Interviewer: An arginine sits in a loop of our target, an SRPBCC family protein, and both helices of a 70-residue minibinder reach toward it.

The target sequence is: MQVAENFVTSAEPAIVWKVLADVERWHEWTPTVLEIKPLGNSGMVVGARYRVVQPRLRPAVYQVTECVPDRRFTWVQRFPGAAMVADHRITQREASTEVELSFSSSGLLGNIVGKVFSRLITNYVRTEARSLKHRCESGI

The starting binder is: LSIEEIKAMLEYFKDMKKWAEKSLENGDFDFFDGITSEEARKETEEEIKKIKKIIKALKKLLKKEEKKEQ

The two are predicted to dock like this:
């Protein structure tokens, strides 16, 4: 299962990155997040782990597997038989910034979760994308 | 499908069911874009029904796999 949402904004990549990378403040701008807390040292670096609490879902631990400042970060929740990957990409265009938020689930458990929760996951990714755009454009 | 994987899946879905049921009890349905609170509640109820069926199937599968290893 894979879901992606894209938007275009006048906000600069560095502004979008500042909002995205400050994961502990996501609860301020997206209703899909109740709380995000680090399980060790804070910061957006490869290997950082975060406990993510969302409405209607069990709390999850995500670990950062890729981080390129101003451009992207990826974090992954892993289980025996599953990987759930959330990717956040920022691409500079001529006069604007393109942003993509995506979620994928794989493995037997990941495929079942995607099948049961496809509507919820699609709604969450869409809501996060719209909220991110609003946050980035409201702080200009 | 290993016994360890079946047990991990059972724990995951039992926990997911618990959190979905908490949402029903608390009425946590007022903040989703493009869907009404009533629709969100119905979706959660359908998800719980599916999770219950999955748990039942996994318990049966676990018993079968445990017999094979005797």
């Amino acid at each position: 299962m894979q879901v992606a949402e894209n938007f275009v904004t006048s906000a600069e990549p560095a502004i979008v990155w500042k909002v995205l990378a400050d994961v502990e403040r996501w609860h301020e701008w997206t209703p899909t997040v109740l709380e995000i807390k680090p399980l060790g040292n804070s910061g957006m670096v490869v290997g950082a782990r975060y406990r993510v609490v969302q409405p209607r879902l069990r709390p999850a631990v995500y670990q950062v597997t890729e981080c390129v400042p101003d451009r992207r970060f990826t974090w992954v929740q892993r289980f025996p038989g599953a990987a759930m990957v959330a990717d956040h990409r920022i691409t500079q265009r001529e006069a604007s910034t393109e942003v993509e938020l995506s979620f994928s689930s794989s493995g037997l458990l990941g495929n079942i979760v995607g099948k049961v929760f496809s509507r919820l996951i699609t709604n969450y990714v869409r809501t996060e994308a719209r909220s991110l755009k609003h946050r980035c454009e409201s702080g200009i | 499908l290993s016994i360890e994987e079946i047990k991990a899946m059972l724990e995951y879905f039992k926990d997911m069911k618990k959190w979905a049921e908490k949402s029903l009890e608390n009425g946590d349905f007022d903040f989703f874009d493009g869907i009404t609170s009533e629709e969100a509640r119905k979706e959660t109820e359908e998800e719980i029904k599916k999770i219950k069926k999955i748990i039942k199937a996994l318990k049966k599968l676990l018993k079968k796999e445990e017999k094979k290893e005797q």

How do they meet?

Designer: That arginine is target Arg56, met by binder Ser23, Phe29, Phe32, Glu43, Thr44 and Glu47. The binder's helices also cover a hydrophobic target stretch from Leu108 to Phe117, while their connecting loop reaches target Pro31, Tyr124 and Arg130. Every structure and outcome here comes from computation, and none from measurement.

Interviewer: Each variant is compared with the working design, the best so far. What do A20G and T44I do?

Designer: Together they are expected to hurt. Binder Ile44 still touches target Arg56 but loses threonine's hydrogen bond to it, and position 20 only grazes that arginine either way. Glycine may also loosen the first helix, so either substitution could be responsible.

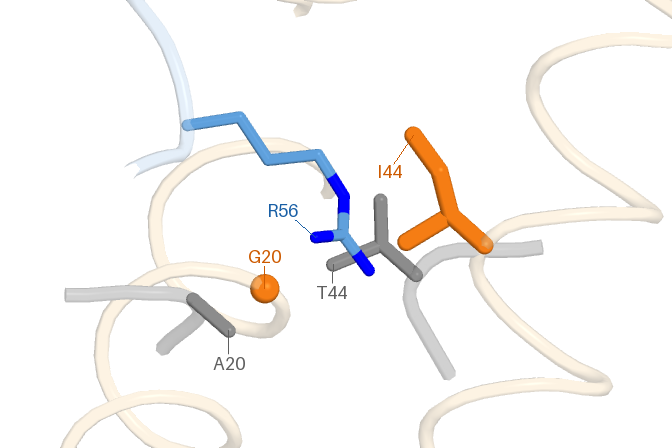
T44I and A20G beside target Arg56, with old side chains gray, new ones orange and target residues blue. These views use one predicted model apiece and draw its polar contacts as dashes; the text goes by what most predictions agree on, which may be fewer bonds.

Interviewer: What about F29A with E47K?

Designer: Computed binding goes down. Binder Ala29 hardly reaches target Arg56, where phenylalanine rests in the working design. Lys47 stays against target Val116 and Phe117 but gives up the salt bridge to Arg56, as does binder Glu43. The arginine plausibly loses too much support at once.

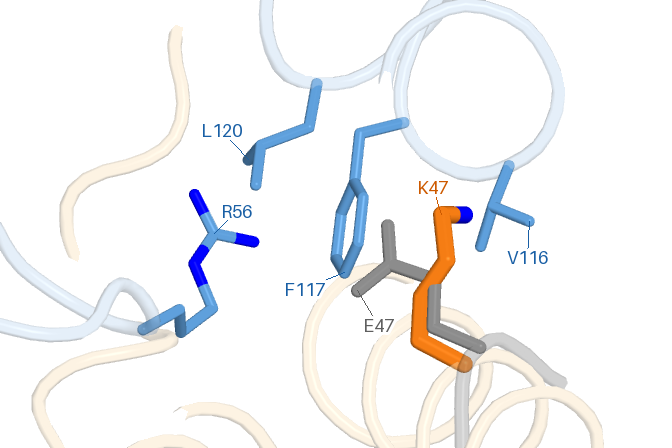
E47K with target Arg56, Val116, Phe117 and Leu120.

Interviewer: And W19R with F31E?

Designer: That variant is a poorer predicted binder. Binder Arg19 keeps tryptophan's contacts with target Arg58 and Pro59 but loses Leu57. Glu31 leaves target Pro31 and Pro55, whose nonpolar rings probably suit phenylalanine better than a carboxylate. This pair alone cannot separate the effects.

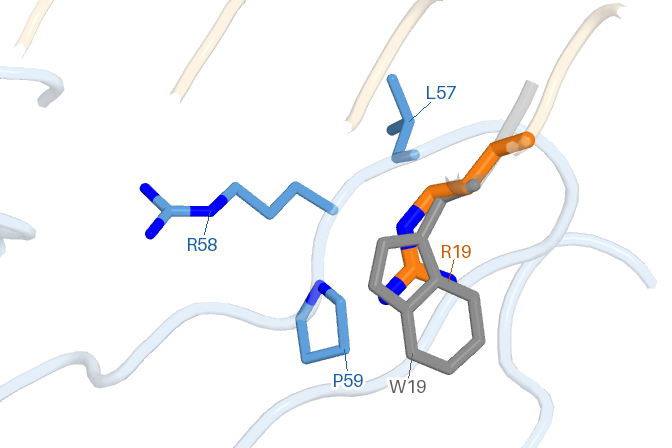
W19R with target Leu57, Arg58 and Pro59.

Interviewer: How do F32K and E47R fare?

Designer: They are expected to hurt. Binder Phe32 lies against target Pro55, Arg56 and Tyr124, whereas lysine merely brushes Pro31. Binder Arg47 replaces a salt bridge with a positive charge near target Arg56. Lost packing and repulsion are both plausible causes.

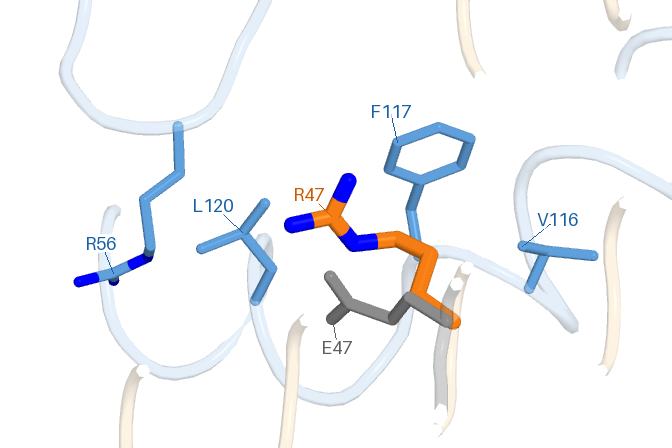
E47R with target Arg56, Val116, Phe117 and Leu120.

Interviewer: What happens with E47L alone?

Designer: Computed binding is about unchanged, so the working design stays. Binder Leu47 keeps target Phe117 but loses Val116 and the Arg56 salt bridge. That bridge therefore seems dispensable, and the lysine and arginine variants may suffer from their positive charge or their accompanying substitutions.

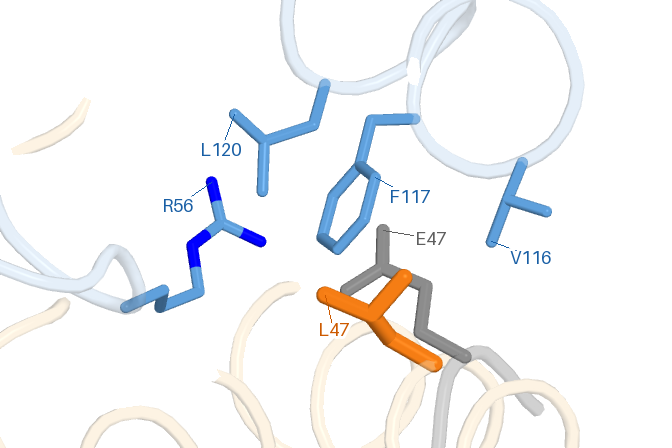
E47L with target Arg56, Val116, Phe117 and Leu120.

Interviewer: And F31L with T44Y?

Designer: Computed binding goes down sharply. Binder Leu31 has no steady contact, abandoning target Pro31 and Pro55. Tyr44 preserves a hydrogen bond to target Arg56 and also leans against it. The loss at the prolines is the more visible problem, though tyrosine's bulk may contribute.

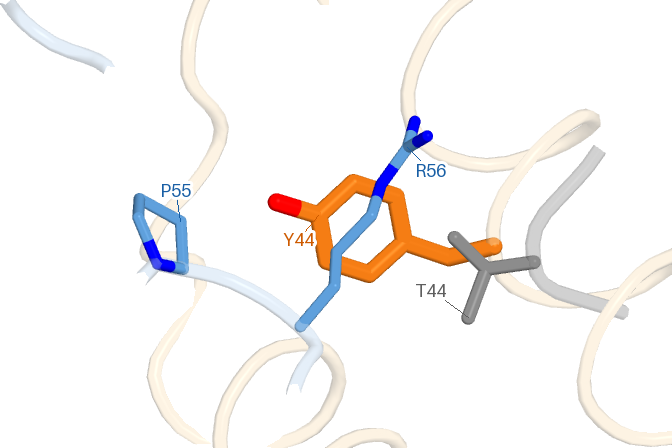
T44Y with target Pro55 and Arg56.

Interviewer: What do L1Y and A40S give?

Designer: A poorer predicted binder. Binder Tyr1 touches target Leu108 as leucine does, and Ser40 turns a faint contact with target Arg56 into a hydrogen bond. Elsewhere, binder Met16 loses target Leu57 and Arg58. The substituted residues' own contacts don't explain the decline.

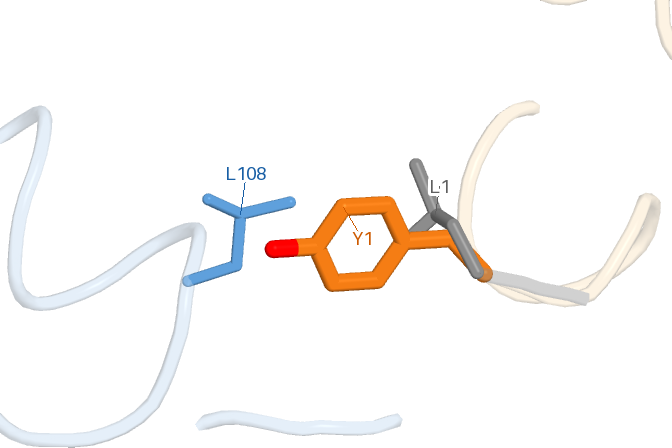
L1Y beside target Leu108.

Interviewer: What about D28N and D33N, in the binder's loop?

Designer: They are expected to make little difference and are not kept. Position 28 has no lasting target contact either way. Binder Asn33 exchanges a salt bridge with target Arg130 and a backbone hydrogen bond to Asn123 for a hydrogen bond to Thr127, perhaps an even trade.

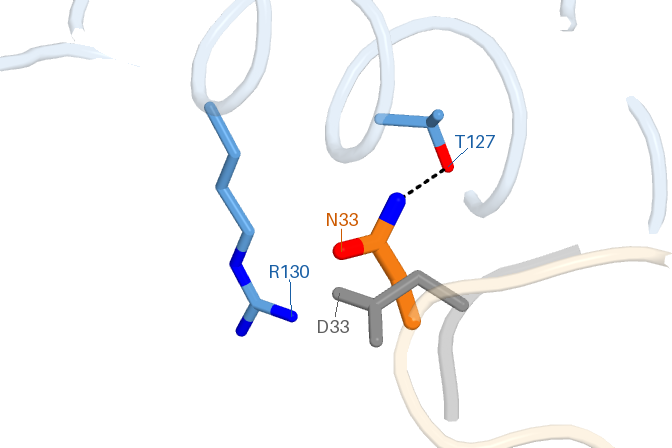
D33N with target Thr127 and Arg130.

Interviewer: And W19R by itself?

Designer: Computed binding goes up, and this becomes the working design. Tryptophan lies along target Leu57, Arg58 and Pro59; binder Arg19 lies along Arg56, Leu57 and Arg58 and hydrogen bonds to the Leu57 backbone. A long, flexible donor apparently suits this loop despite the positive charges nearby. The result also points to F31E as the liability in the earlier pair.

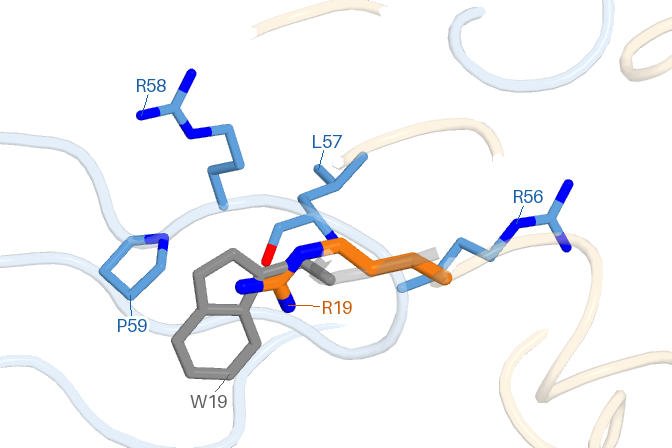
W19R with target Arg56, Leu57, Arg58 and Pro59.

Interviewer: With Arg19 carried forward, what do L1Q and F13Y do?

Designer: They are expected to hurt a great deal. Binder Gln1 loses target Leu108 and only skims Leu109. Tyr13 keeps target Phe117 but trades Leu109 and Ile112 for Val113. Both substitutions bring polar groups to a hydrophobic surface, where shedding water is probably costly.

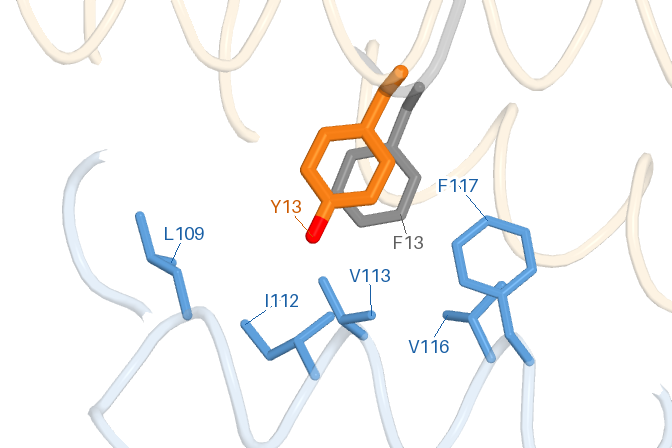
F13Y with target Leu109, Ile112, Val113, Val116 and Phe117.

Interviewer: And F13Y paired with D15F?

Designer: This is a much poorer predicted binder. Binder Tyr13 again loses target Leu109 and Ile112. Phe15 rests on target Arg58 and Pro59 but cannot form aspartate's salt bridge with Arg58. F13Y is a suspect in both large drops, although neither variant isolates it.

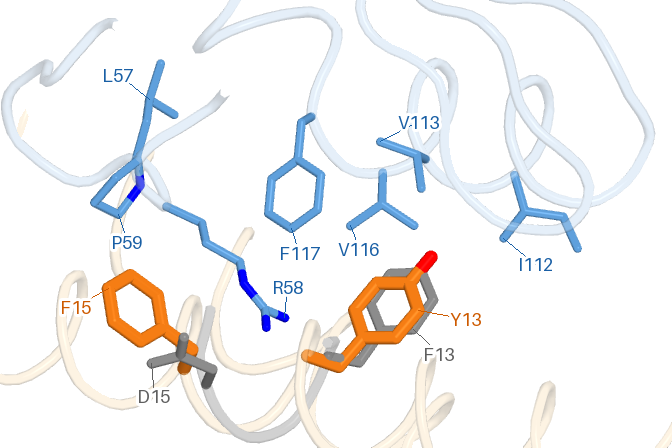
F13Y and D15F with target residues including Arg58, Pro59, Ile112 and Phe117.

Interviewer: How does E43N fare?

Designer: Computed binding goes down. In the working design, binder Glu43 forms a salt bridge with target Arg119 and a hydrogen bond with Asn123. The shorter, neutral asparagine hydrogen bonds to Arg119 but loses Asn123. Binder Glu46 picks up a bridge to Arg119, apparently without making up the difference.

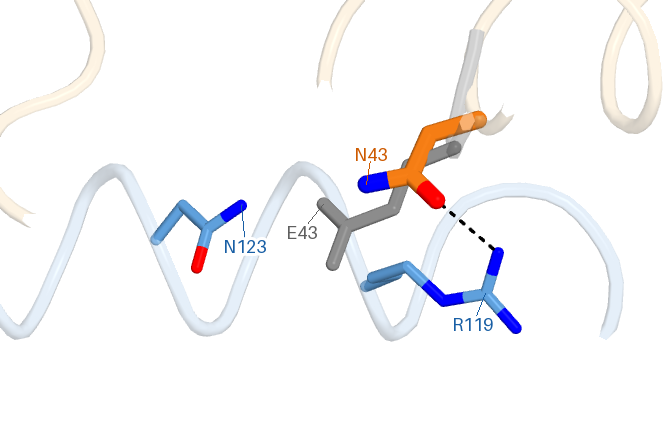
E43N with target Arg119 and Asn123.

Interviewer: What about F32L with D33Y?

Designer: The pair is expected to help, and both join the working design. Binder Leu32 keeps target Asn123 and Tyr124 while releasing Leu120. Tyr33 retains the backbone hydrogen bonds to target Arg126 and Thr127, loses the Arg130 salt bridge, and now lies against Arg126 as well as Thr127 and Arg130. Aromatic rings can sit well against arginines, but the credit belongs to the pair.

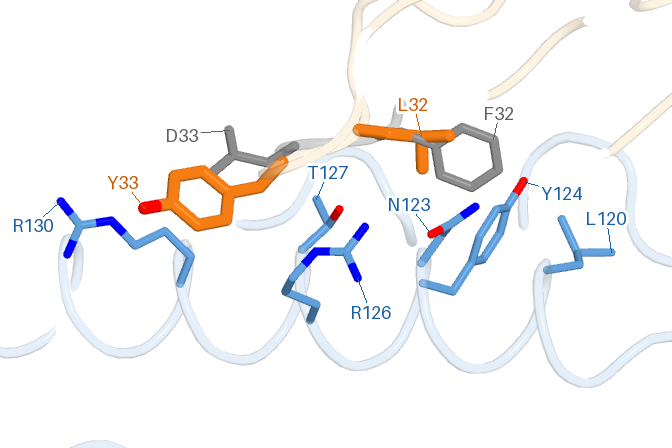
D33Y and F32L with target Leu120, Asn123, Tyr124, Arg126, Thr127 and Arg130.

Interviewer: What does E5Q do?

Designer: Computed binding stays level, and glutamate remains. Either residue at binder position 5 only grazes target Pro80, so the charge there seems to matter little.

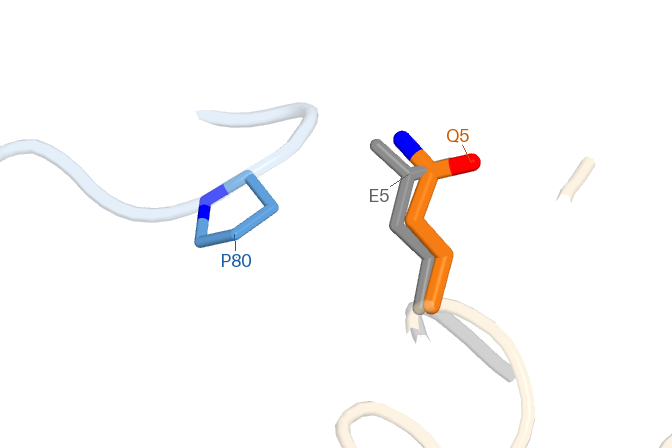
E5Q beside target Pro80.

Interviewer: And Y33Q?

Designer: It is a comparable predicted binder, so tyrosine stays. Binder Gln33 gives up target Arg126 and Arg130, touches Pro31 and Thr127, and moves its backbone hydrogen bonding to Asn123. The loop seems to have alternative arrangements, which cautions against attributing the earlier gain to the tyrosine ring.

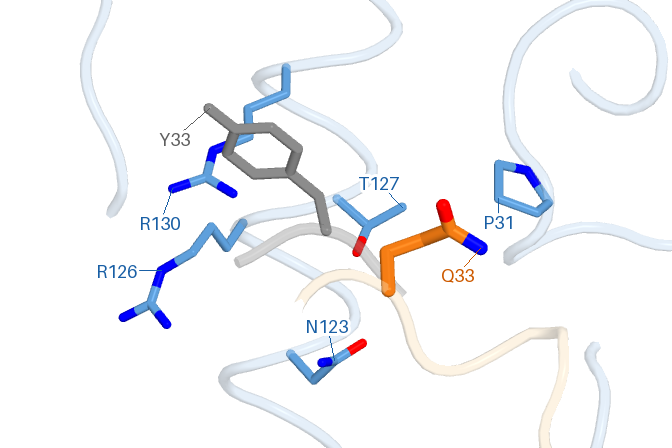
Y33Q with target Pro31, Asn123, Arg126, Thr127 and Arg130.

Interviewer: How about E11M with D15L?

Designer: Computed binding goes down steeply. Binder position 11 loses its slight contact with target Arg58, and Leu15 still touches that arginine but without the salt bridge. Both variants that replace Asp15 fare much worse, suggesting that Arg58 favors an acidic partner, though each carries another substitution.

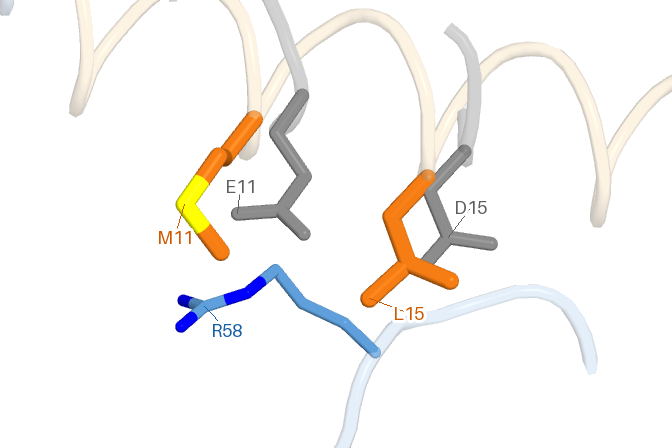
D15L and E11M beside target Arg58.

Interviewer: What do E5L and A8Y give?

Designer: A better predicted binder, and both are kept. Binder Glu5 and Ala8 scarcely reach target Pro80 and Phe79, respectively. Leu5 now sits against Pro80, and Tyr8 spans target Phe79, Pro80 and Leu109. They probably cover an underused hydrophobic patch, though their separate shares are unknown.

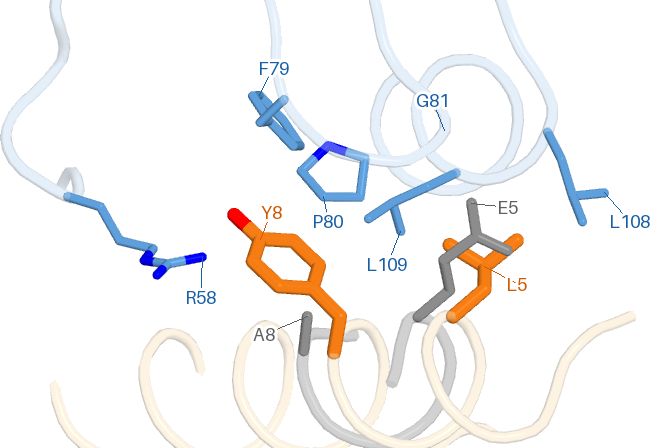
A8Y and E5L with target residues including Phe79, Pro80 and Leu109.

Interviewer: And F31Y?

Designer: It is expected neither to help nor to hurt, so phenylalanine stays. Binder Tyr31 keeps the contacts with target Pro31, Pro55 and Tyr124 and adds a hydrogen bond to Tyr124, while binder Thr44 loses its bond to target Arg56. Set beside the glutamate and leucine variants, this suggests that the aromatic ring is what counts.

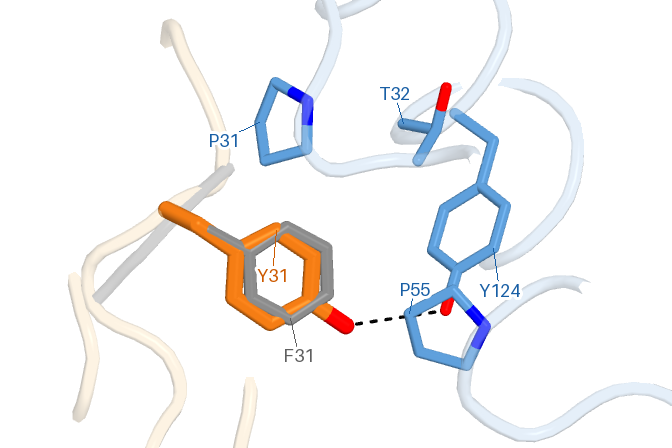
F31Y with target Pro31, Thr32, Pro55 and Tyr124.

Interviewer: Which design is best overall?

Designer: The one carrying E5L, A8Y, W19R, F32L and D33Y. It is a far better predicted binder than the start, and its interface is modelled with confidence.

Its sequence is: LSIELIKYMLEYFKDMKKRAEKSLENGDFDFLYGITSEEARKETEEEIKKIKKIIKALKKLLKKEEKKEQ

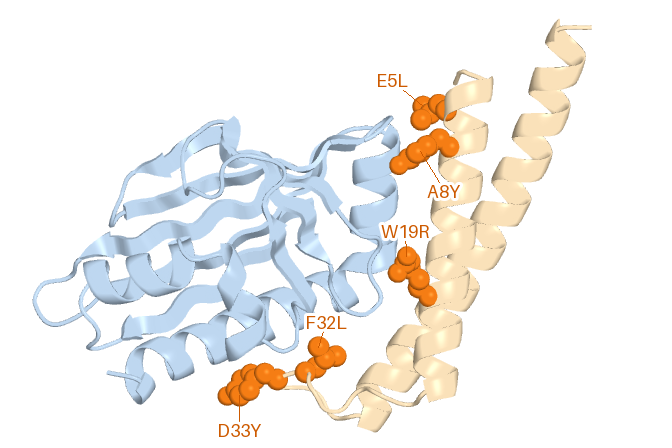
The whole final complex, with the target pale blue, the binder pale orange and side chains that differ from the start as orange spheres.

Interviewer: So what does this target want from a binder?

Designer: The predictions favor broad hydrophobic cover from the first helix. Binder Leu5 and Tyr8 cover the patch around target Phe79 and Pro80, while binder Tyr12, Phe13 and Met16 extend that cover across target Leu109 to Phe117. In the binder's loop, they favor an aromatic ring at 31 against the target's prolines and a hydrophobic residue at 32. Position 33 accepts varied side chains.

Around the target's arginines, the predictions favor well-placed polar partners: binder Asp15 for Arg58, Glu43 near Arg119 and Asn123, Thr44 for Arg56, and Arg19 for the Leu57 backbone. They disfavor glutamate at binder position 31 and asparagine at 43. With less certainty, because the evidence comes from paired substitutions, they also argue against removing the acid at 15, adding a hydroxyl at 13, or placing a positive charge at 32 or 47.